# Reading a nanobody interface, one substitution at a time

The target is a DUF4258 domain-containing protein from an unclassified member of the Armatimonadota, and the binder is a nanobody. Residues are numbered sequentially along each chain. Every structure and outcome here is computed; nothing has been tested at the bench, so each effect is a model's prediction.

Target sequence: MAQAPGGFPLIQELVRQRKYYWSNHVGQQVDAGEFDETDLEACIRSGSVKKTERDRLGNSVGNKVYVIVGRDAKGRRFYTAGKILRSNGHQYFFITAHQAR

Starting design: QVQLVETGGGLVQAGGSLRLSCAASGNISLILSMGWYRQAPGKQRELVAAIYIGGYTYYADSVQGRFTISRDNAKNAVYLQMNSLTPEDTAVYFCNAQLPRGSSGGRGYNYWGQGTQVTVSS

Predicted structure:
């Protein structure tokens, strides 16, 4: 590749490639059926960056937490916060997620 | 290859406080989260509090406002300050750390401490 995407385009590519993890709390929500990975993927595919925040505790390559708002697989508003991890390649980490009213 | 050591459990009167500590050691490349689960006899292990990469925190509804989680990045340690304890907080408390693994959806690798008993007498 002549250049790699950064920021939101990189997040969308990572999520399309299924190169992501989620926090234990997001996992608990998935186990309980509040939403699933299809909803997370739909949010990233069709959403937009609402804001970025500085990483207060991180030691990953990137310094930003991305708040991405989009729609889940059923078209309902959906909120995510996540961080790009660059150690051992590029991966995305979903920190929080929930359906918004 | 990650070991977690909890300290700070014990017996306390209702209304009292305890501070749990947990330190991670071993081959640690990146910690995505650290936190505390608890398990009372006959109940499922439940997530009590966690602190994530990025500074985000989670608290179970039953402990919100009474418990505070904090992290020392230099020591790979996490602390749980537990205030206004009630007998319903009695459980074994387990430290947990979440680390990345290869490409796949899910929670990555989870590591657990041996647990520390917290007993709140009425």

In the starting model, all three CDR loops touch the target. CDR1 and CDR2 cover a largely nonpolar sheet surface: binder Leu32 meets target Leu85 and Phe93, while binder Tyr56 lies against target Val65, Ala81, Ile95 and Thr96 and hydrogen-bonds to target Glu53. CDR3 runs beside the target strand Tyr20 to Trp22, where the backbone of binder Gly106 pairs with that of target Trp22. It also reaches a helix, where binder Arg107 forms a salt bridge with target Asp31. Each problem below changes the parent sequence, meaning the best design so far.

## 1. Leu32Gln

Problem: Leu32 sits in CDR1. Does the Leu32Gln design retain, exceed or fall short of the parent sequence's predicted binding?

Solution: It is predicted to fall far short, so the parent sequence stays. Leu32 rests on target Leu85 and Phe93, and the model cannot place Gln32 reliably. A likely reason is that a polar side chain suits this greasy patch poorly.

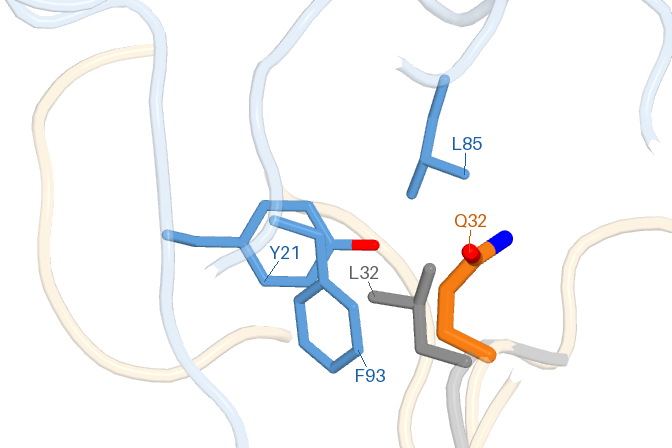
Close-up of Leu32Gln, with the old side chain gray, the new one orange and target residues Tyr21, Leu85 and Phe93 blue. The close-ups each come from a single predicted structure, whose polar contacts are dashed; the text counts only contacts that most of the models share.

## 2. Gly105Pro

Problem: Gly105 is in CDR3, near the target's Tyr20 strand. Can one order Gly105Pro without worrying about losing binding?

Solution: Yes, binding is predicted to improve greatly, and Pro105 joins the parent sequence. Gly105 only grazes target Tyr20 and Trp22, whereas Pro105 lies against Arg18 and Tyr20. Neighboring binder Ser104 also gains a hydrogen bond to the backbone of target Arg18 and contact with Tyr21. Proline's added nonpolar surface may help.

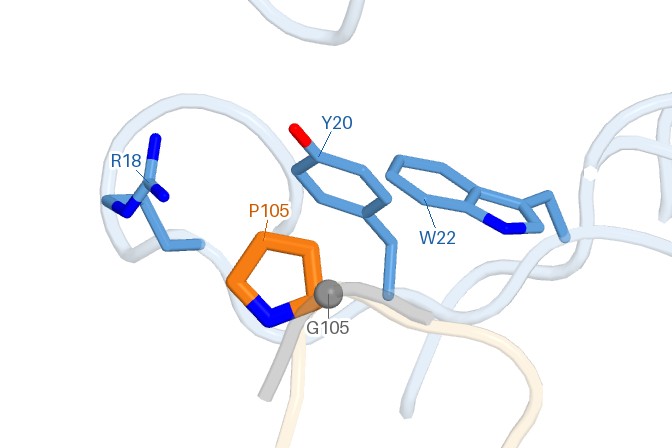
Close-up of Gly105Pro with target residues Arg18, Tyr20 and Trp22.

## 3. Leu30Val, Tyr56Phe and Gly106His

Problem: This design combines Leu30Val in CDR1, Tyr56Phe in CDR2 and Gly106His in CDR3. Is the set beneficial, detrimental or neutral?

Solution: Detrimental, by a large predicted margin; the parent sequence is kept. Val30 loses Leu30's contact with target Leu85. Phe56 still covers Val65, Ala81 and Ile95 but gives up the hydrogen bond to target Glu53, since it lacks tyrosine's hydroxyl. His106 keeps the backbone pairing with Trp22 and adds contacts to Tyr20. The lost polar contact may contribute, but the three effects cannot be separated.

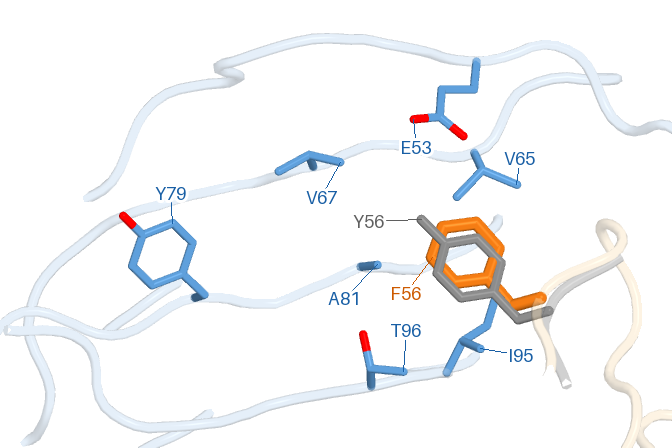
Close-up of Tyr56Phe with target residues including Glu53, Val65, Ala81, Ile95 and Thr96.

## 4. Gln98Glu, Ser103Gly and Arg107Tyr

Problem: Three CDR3 substitutions arrive together: Gln98Glu, Ser103Gly and Arg107Tyr. Does the design gain or lose affinity relative to the parent sequence?

Solution: It is predicted to gain affinity, a plain improvement, and all three carry forward. Arg107 has a salt bridge with target Asp31; Tyr107 replaces it with a hydrogen bond to Asp31 and others to the backbone of Gly27 and Gln28. Glu98 keeps its bond to the backbone of target Asn24 but loses the one to Trp22. Gly103 makes only glancing contacts, as Ser103 does. Tyrosine's mix of aromatic surface and hydroxyl may suit the helix, though the set does not isolate it.

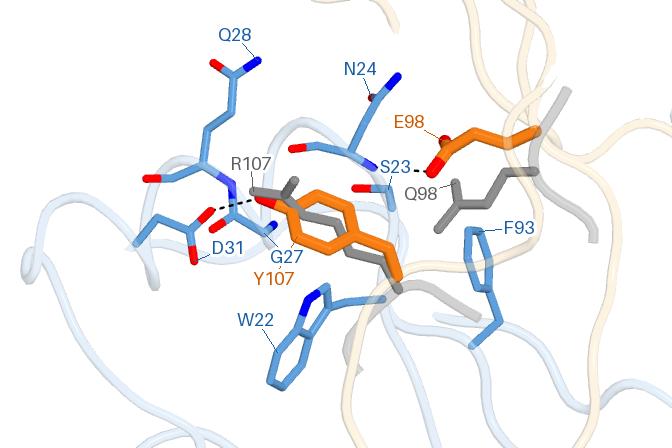
Close-up of Arg107Tyr and Gln98Glu with target residues including Trp22, Asn24, Gly27, Gln28 and Asp31.

## 5. Tyr56Phe, Arg101Tyr and Tyr107Gly

Problem: Tyr56Phe in CDR2 is combined with Arg101Tyr and Tyr107Gly in CDR3. Does this design match, beat or trail the parent sequence?

Solution: It is predicted to trail by a wide margin, and nothing is carried forward. The parent's Tyr56 bonds to target Glu53, the backbone of Arg101 bonds to Tyr21, and Tyr107 grips the helix around Asp31. The variant's pose is too uncertain to show what replaces them. Glycine has no side chain to do Tyr107's work, a plausible part of the loss, but the shares are unknown.

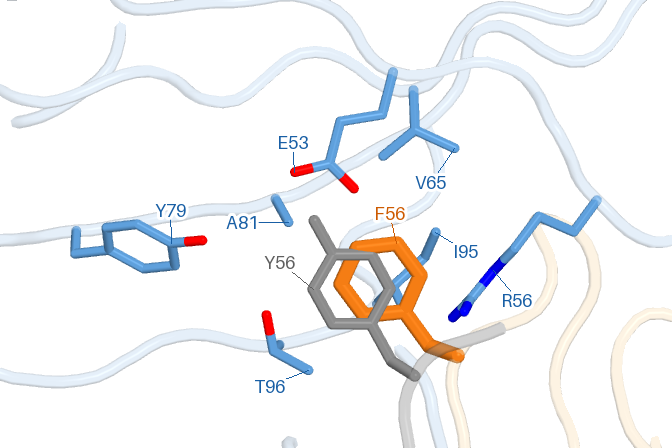
Close-up of Tyr56Phe with target residues including Glu53, Arg56, Val65, Ala81 and Ile95.

## 6. Tyr56Asn

Problem: Here Tyr56, in CDR2, changes alone. Can one order Tyr56Asn and expect binding to hold?

Solution: No, binding is predicted to drop sharply, and Tyr56 stays. Tyr56 spans target Val65, Ala81, Ile95 and Thr96 and bonds to Glu53; Asn56 just brushes Glu53 and Val65. Nearby, binder Ile53 also loses its contacts with Phe93 and Ile95. Asparagine is probably too small and polar to cover this surface.

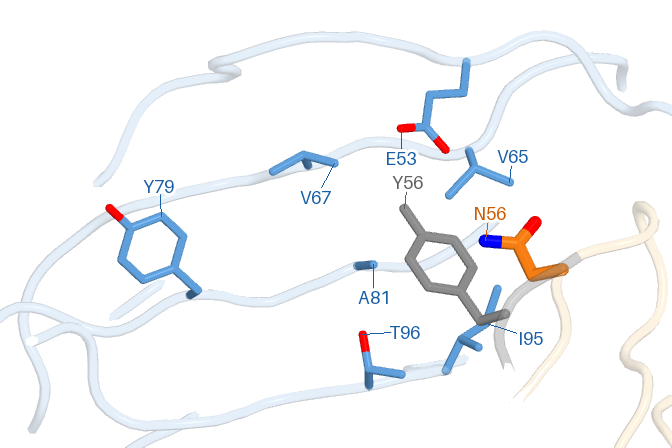
Close-up of Tyr56Asn with target residues including Glu53, Val65, Ala81, Ile95 and Thr96.

## 7. Ile53Glu, Ser104Val and Gly106Leu

Problem: Ile53Glu in CDR2 joins Ser104Val and Gly106Leu in CDR3. Which label fits: beneficial, detrimental or neutral?

Solution: Detrimental, with a large predicted loss, so the parent sequence is unchanged. Ile53 nestles among target Leu57, Lys83, Phe93 and Ile95, Ser104 makes only light contact, and Gly106 pairs through its backbone with Trp22. No new contacts can be read with confidence. Placing a charge at a mostly nonpolar site is a likely problem, but the other two substitutions may also matter.

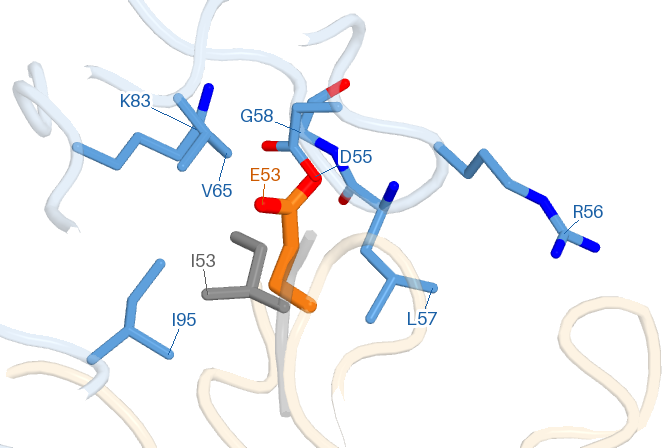
Close-up of Ile53Glu, with the variant laid onto the earlier design's pose, and target residues including Leu57, Val65, Lys83 and Ile95.

## 8. Tyr107Arg

Problem: Tyr107Arg returns one CDR3 position to its original residue. Does affinity rise, fall or hold?

Solution: It is predicted to fall, plainly though not drastically, and Tyr107 remains. Arg107 regains the salt bridge with target Asp31 but loses the hydrogen bond to the backbone of Gln28. Elsewhere, binder Tyr52 loses its bond to target Asn24 while binder Asn110 gains one. The salt bridge apparently does not make up for tyrosine's broader set of contacts.

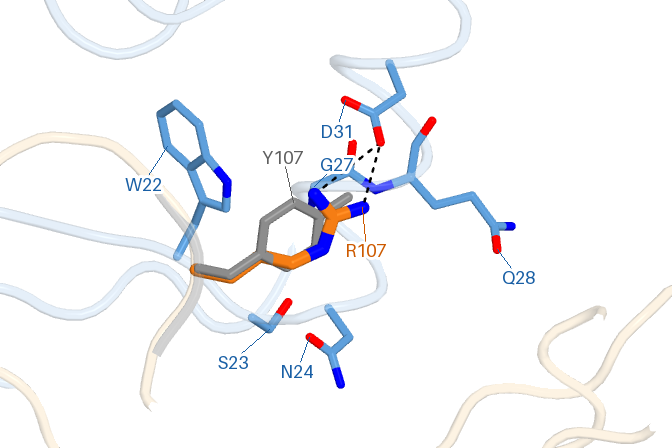
Close-up of Tyr107Arg with target residues including Asn24, Gly27, Gln28 and Asp31.

## 9. Ser29Phe, Ser104Pro and Tyr107Arg

Problem: Tyr107Arg reappears, now with Ser29Phe in CDR1 and Ser104Pro in CDR3. Does the design keep up with the parent sequence?

Solution: No, it is predicted to fall far short, and the parent sequence stands. Phe29 gains contact with target Ser87, where Ser29 has none, and Pro104 touches Tyr20 only lightly. Arg107 again trades tyrosine's contacts for the salt bridge with Asp31. That swap is costly alone, so it probably contributes; the contacts do not explain the rest.

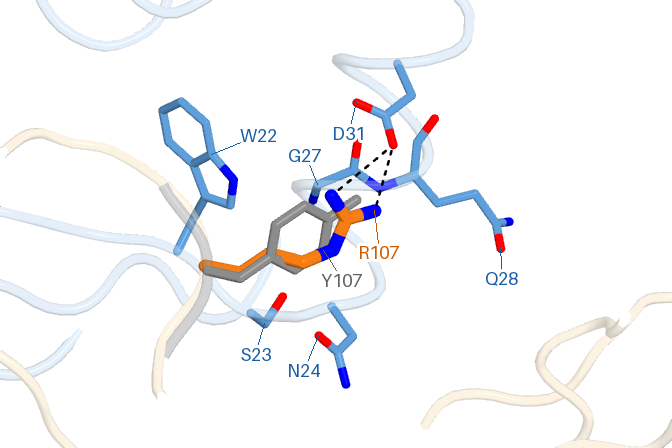
Close-up of Tyr107Arg with target residues including Asn24, Gly27, Gln28 and Asp31.

## 10. Tyr52Asp, Pro100Ala and Gly108Ser

Problem: Tyr52Asp in CDR2 comes with Pro100Ala and Gly108Ser in CDR3. Is this design safe to order?

Solution: No, a large loss of binding is predicted, and none of the three is adopted. Tyr52 contacts target Ser23, Asn24 and Ile95; Asp52 merely grazes Leu85, and the whole pose shifts. Ala100 gains contact with Tyr21 and Ser108 gains hydrogen bonds to Trp22, yet the design still suffers. Losing an aromatic ring for a small charged group may be the larger problem, but that is not isolated.

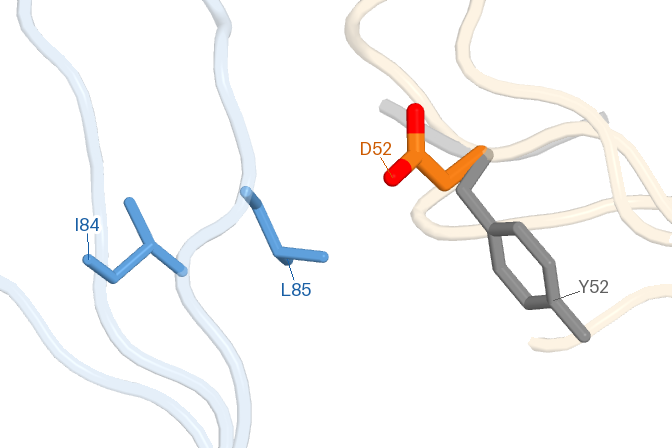
Close-up of Tyr52Asp, with the old binder laid onto the new pose, and target residues Ile84 and Leu85.

## 11. Asn96Asp

Problem: Asn96, at the start of CDR3, changes alone to aspartate. Beneficial, detrimental or neutral?

Solution: Detrimental, with a large predicted effect; Asn96 is retained. Asn96 hydrogen-bonds to target Asn24, and the model has no reliable placement for Asp96. The two side chains are nearly the same size, so the added negative charge is the likelier culprit.

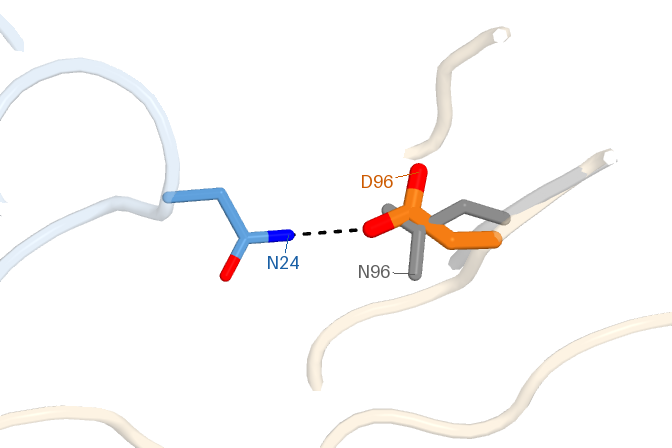
Close-up of Asn96Asp with target residue Asn24.

## 12. Ser29Ala, Leu32Phe and Gly106Ala

Problem: Ser29Ala and Leu32Phe in CDR1 are paired with Gly106Ala in CDR3. Does the design gain or lose affinity?

Solution: It is predicted to lose a great deal, and the parent sequence continues. Ser29 has no lasting contact to lose. Leu32 fits against target Tyr21, Leu85 and Phe93, and Gly106 pairs with Trp22. Phe32 stays nonpolar but is bulkier, which may strain the fit; with the variant's pose unclear, the cause stays open.

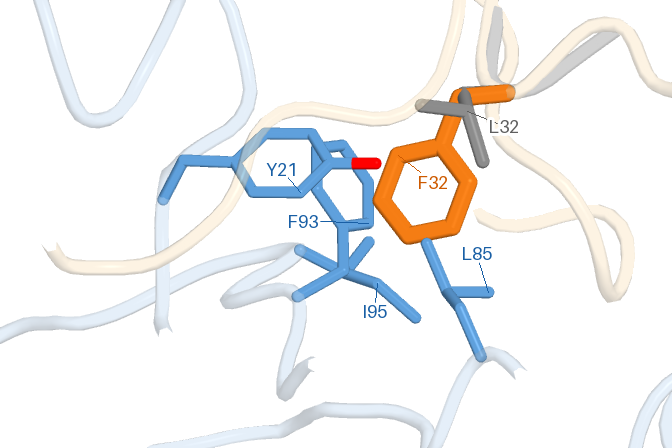
Close-up of Leu32Phe, with the variant laid onto the earlier design's pose, and target residues Tyr21, Leu85, Phe93 and Ile95.

## 13. Pro105Asp

Problem: Pro105, in CDR3, becomes aspartate with nothing else changed. Does the design equal the parent sequence?

Solution: No, it is predicted to fall far short, and Pro105 stays. Pro105 lies against target Arg18, Tyr20 and Trp22, while Asp105 keeps no lasting contact. The backbone bond from binder Arg101 to Tyr21 disappears too. A charged side chain probably sits poorly against the two aromatic residues.

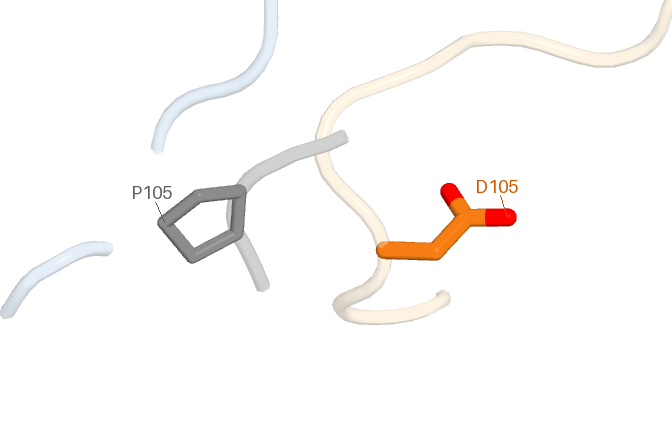
Close-up of Pro105Asp, with the old binder laid onto the new pose and no target residue near enough to be drawn.

## 14. Gly54His, Pro105Val and Gly106Ile

Problem: Gly54His in CDR2 is combined with Pro105Val and Gly106Ile in CDR3. Can one order it without fear of losing binding?

Solution: No, binding is predicted to drop steeply, so the parent sequence is kept. The backbone of Gly54 bonds to target Asp55, and that of Gly106 pairs with Trp22. The variant's own contacts cannot be trusted. Adding bulk at two glycines may crowd the interface, but Pro105Val may matter as well.

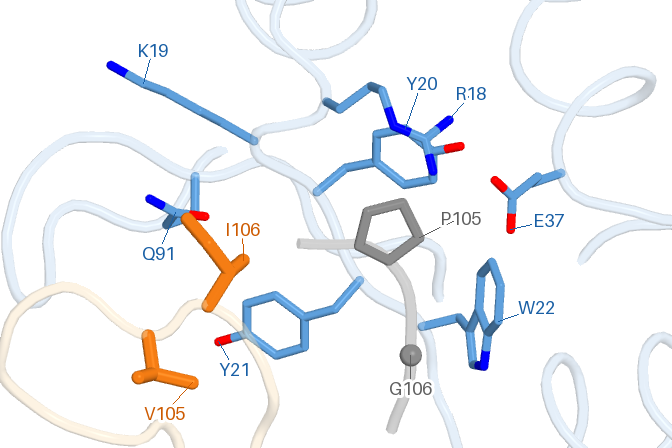
Close-up of Pro105Val and Gly106Ile, with the variant laid onto the earlier design's pose, and target residues including Arg18, Tyr20 and Trp22.

## 15. Tyr58Glu, Arg101Tyr and Tyr107Ile

Problem: Tyr58Glu in CDR2 joins Arg101Tyr and Tyr107Ile in CDR3. What label does the set earn?

Solution: Detrimental, by a large predicted margin, and the parent sequence persists. Tyr58 covers target His25, Arg101 contacts Tyr21, and Tyr107 holds the helix near Asp31. No dependable pose emerges for the variant. Isoleucine's side chain cannot hydrogen-bond as Tyr107's does, one plausible cost among three changes.

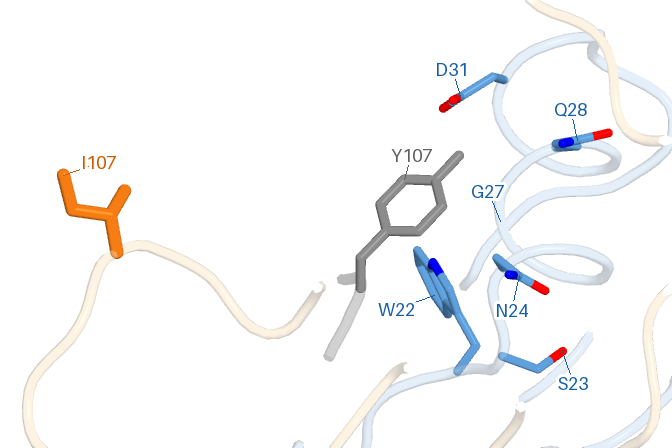
Close-up of Tyr107Ile, with the variant laid onto the earlier design's pose, and target residues including Asn24, Gly27, Gln28 and Asp31.

## 16. Ser33Gly, Ser104Asp and Tyr109Lys

Problem: Ser33Gly in CDR1 is combined with Ser104Asp and Tyr109Lys in CDR3. Does affinity rise or fall?

Solution: It is predicted to rise, a plain gain, and all three enter the parent sequence. Their direct contacts hardly change: Asp104 stays lightly placed near target Arg18, Tyr20 and Tyr21, and neither Gly33 nor Lys109 holds a lasting contact. Binder Glu98 and Asn110 gain hydrogen bonds to Asn24, while Tyr52 loses one. Asp104's charge may complement Arg18, but the contacts do not settle the cause.

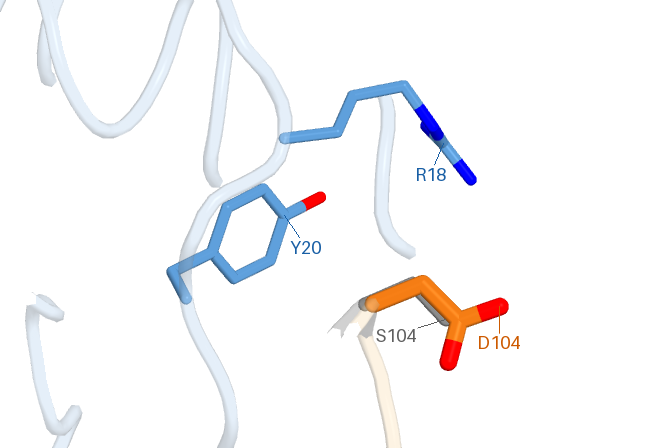
Close-up of Ser104Asp with target residues Arg18 and Tyr20.

## 17. Arg101Gly, Asp104Ile and Gly106Ile

Problem: Three CDR3 positions change: Arg101Gly, Asp104Ile and Gly106Ile. Does the design retain the parent sequence's binding?

Solution: No, it is predicted to fall plainly short, and the parent sequence remains. Gly101 loses the backbone bond to target Tyr21, and Ile104 loses its light contacts. Ile106 keeps the backbone pairing and adds contact with Trp22, but unchanged Pro105 comes away from Arg18, Tyr20 and Trp22. That lost surface may explain the drop, without showing which substitution causes it.

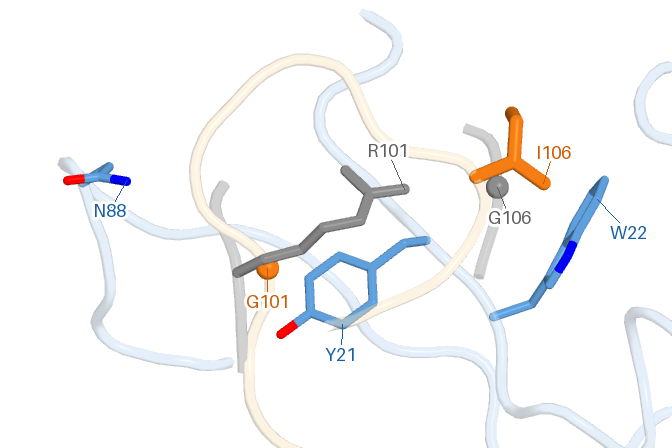
Close-up of Gly106Ile and Arg101Gly with target residues Tyr21, Trp22 and Asn88.

## 18. Tyr58Met, Gly102Pro and Tyr107Gln

Problem: Tyr58Met in CDR2 accompanies Gly102Pro and Tyr107Gln in CDR3. Is it a safe order?

Solution: No, a large drop in binding is predicted, and the parent sequence is unchanged. Met58 still touches target His25 but loses the hydrogen bond to Gln28. Pro102 makes the same faint contacts as Gly102. Gln107 bonds to Asn24 but no longer reaches Asp31. Both lost tyrosines offer an aromatic ring and a hydroxyl, which may matter here; their shares are unresolved.

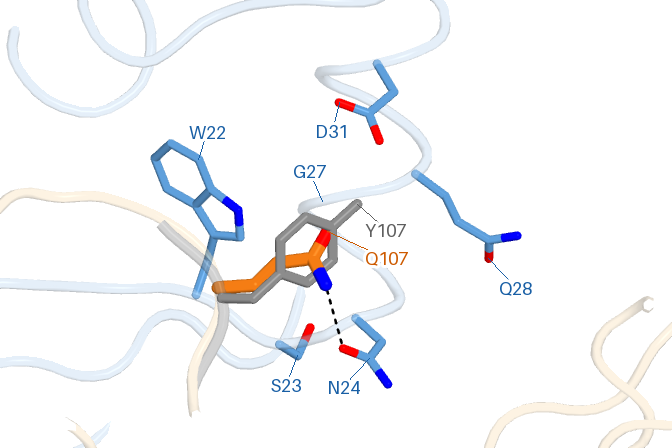
Close-up of Tyr107Gln with target residues including Trp22, Asn24, Gly27, Gln28 and Asp31.

## 19. Pro105Gly

Problem: Pro105Gly restores the original CDR3 glycine within the current parent sequence. Beneficial, detrimental or neutral?

Solution: Neutral: predicted binding is about the same, and the parent sequence keeps Pro105. Gly105 gives up the contacts with target Arg18, Tyr20 and Trp22 but pairs backbone to backbone with Tyr20, and the backbone of binder Gly103 gains a bond to Gln91. These new bonds may offset the lost surface.

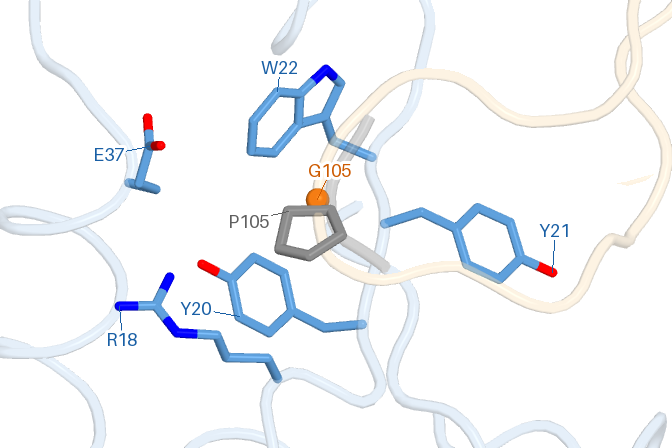
Close-up of Pro105Gly with target residues including Arg18, Tyr20, Tyr21 and Trp22.

## The final design

The overall best is the design from problem 16, predicted to bind far better than the start. It carries Ser33Gly, Gln98Glu, Ser103Gly, Ser104Asp, Gly105Pro, Arg107Tyr and Tyr109Lys.

Final design: QVQLVETGGGLVQAGGSLRLSCAASGNISLILGMGWYRQAPGKQRELVAAIYIGGYTYYADSVQGRFTISRDNAKNAVYLQMNSLTPEDTAVYFCNAELPRGGDPGYGKNYWGQGTQVTVSS

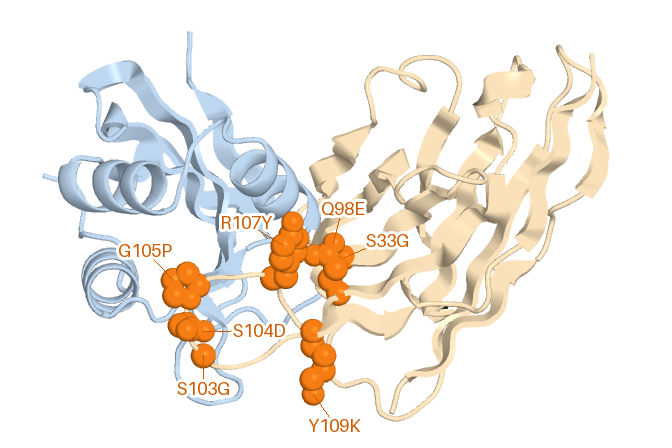
The whole final complex, with the target pale blue, the binder pale orange and the side chains that differ from the start shown as orange spheres.

## What this target wants from a binder

The predictions favor a nonpolar, well-fitted CDR1 and CDR2 surface over the target's sheet. Leucine at binder position 32 suits Leu85 and Phe93; glutamine alone is costly there, and phenylalanine fails only in company. Tyrosine at 56 covers Val65, Ala81 and Ile95 while bonding to Glu53. Asparagine is a poor substitute, and phenylalanine appears only in losing sets. Ile53 and Tyr52 also look worth keeping, with acidic replacements best avoided, though neither is tested alone.

Along the helix, the predictions favor tyrosine at 107, which combines an aromatic ring with hydrogen bonding near Asp31. Arginine is worse on its own; glycine, isoleucine and glutamine fail only within sets. Asn96, facing Asn24, should not become aspartate.

Beside the Tyr20 to Trp22 strand, position 105 should avoid aspartate. Proline helps greatly in the starting design, yet glycine does about as well in the final one, so the benefit depends on context. Gly106 is best left alone for its backbone pairing with Trp22: every set that changes it loses, although none isolates it. The gains that arrive in groups, including Glu98 and Asp104, are best treated as packages until each substitution is tried separately.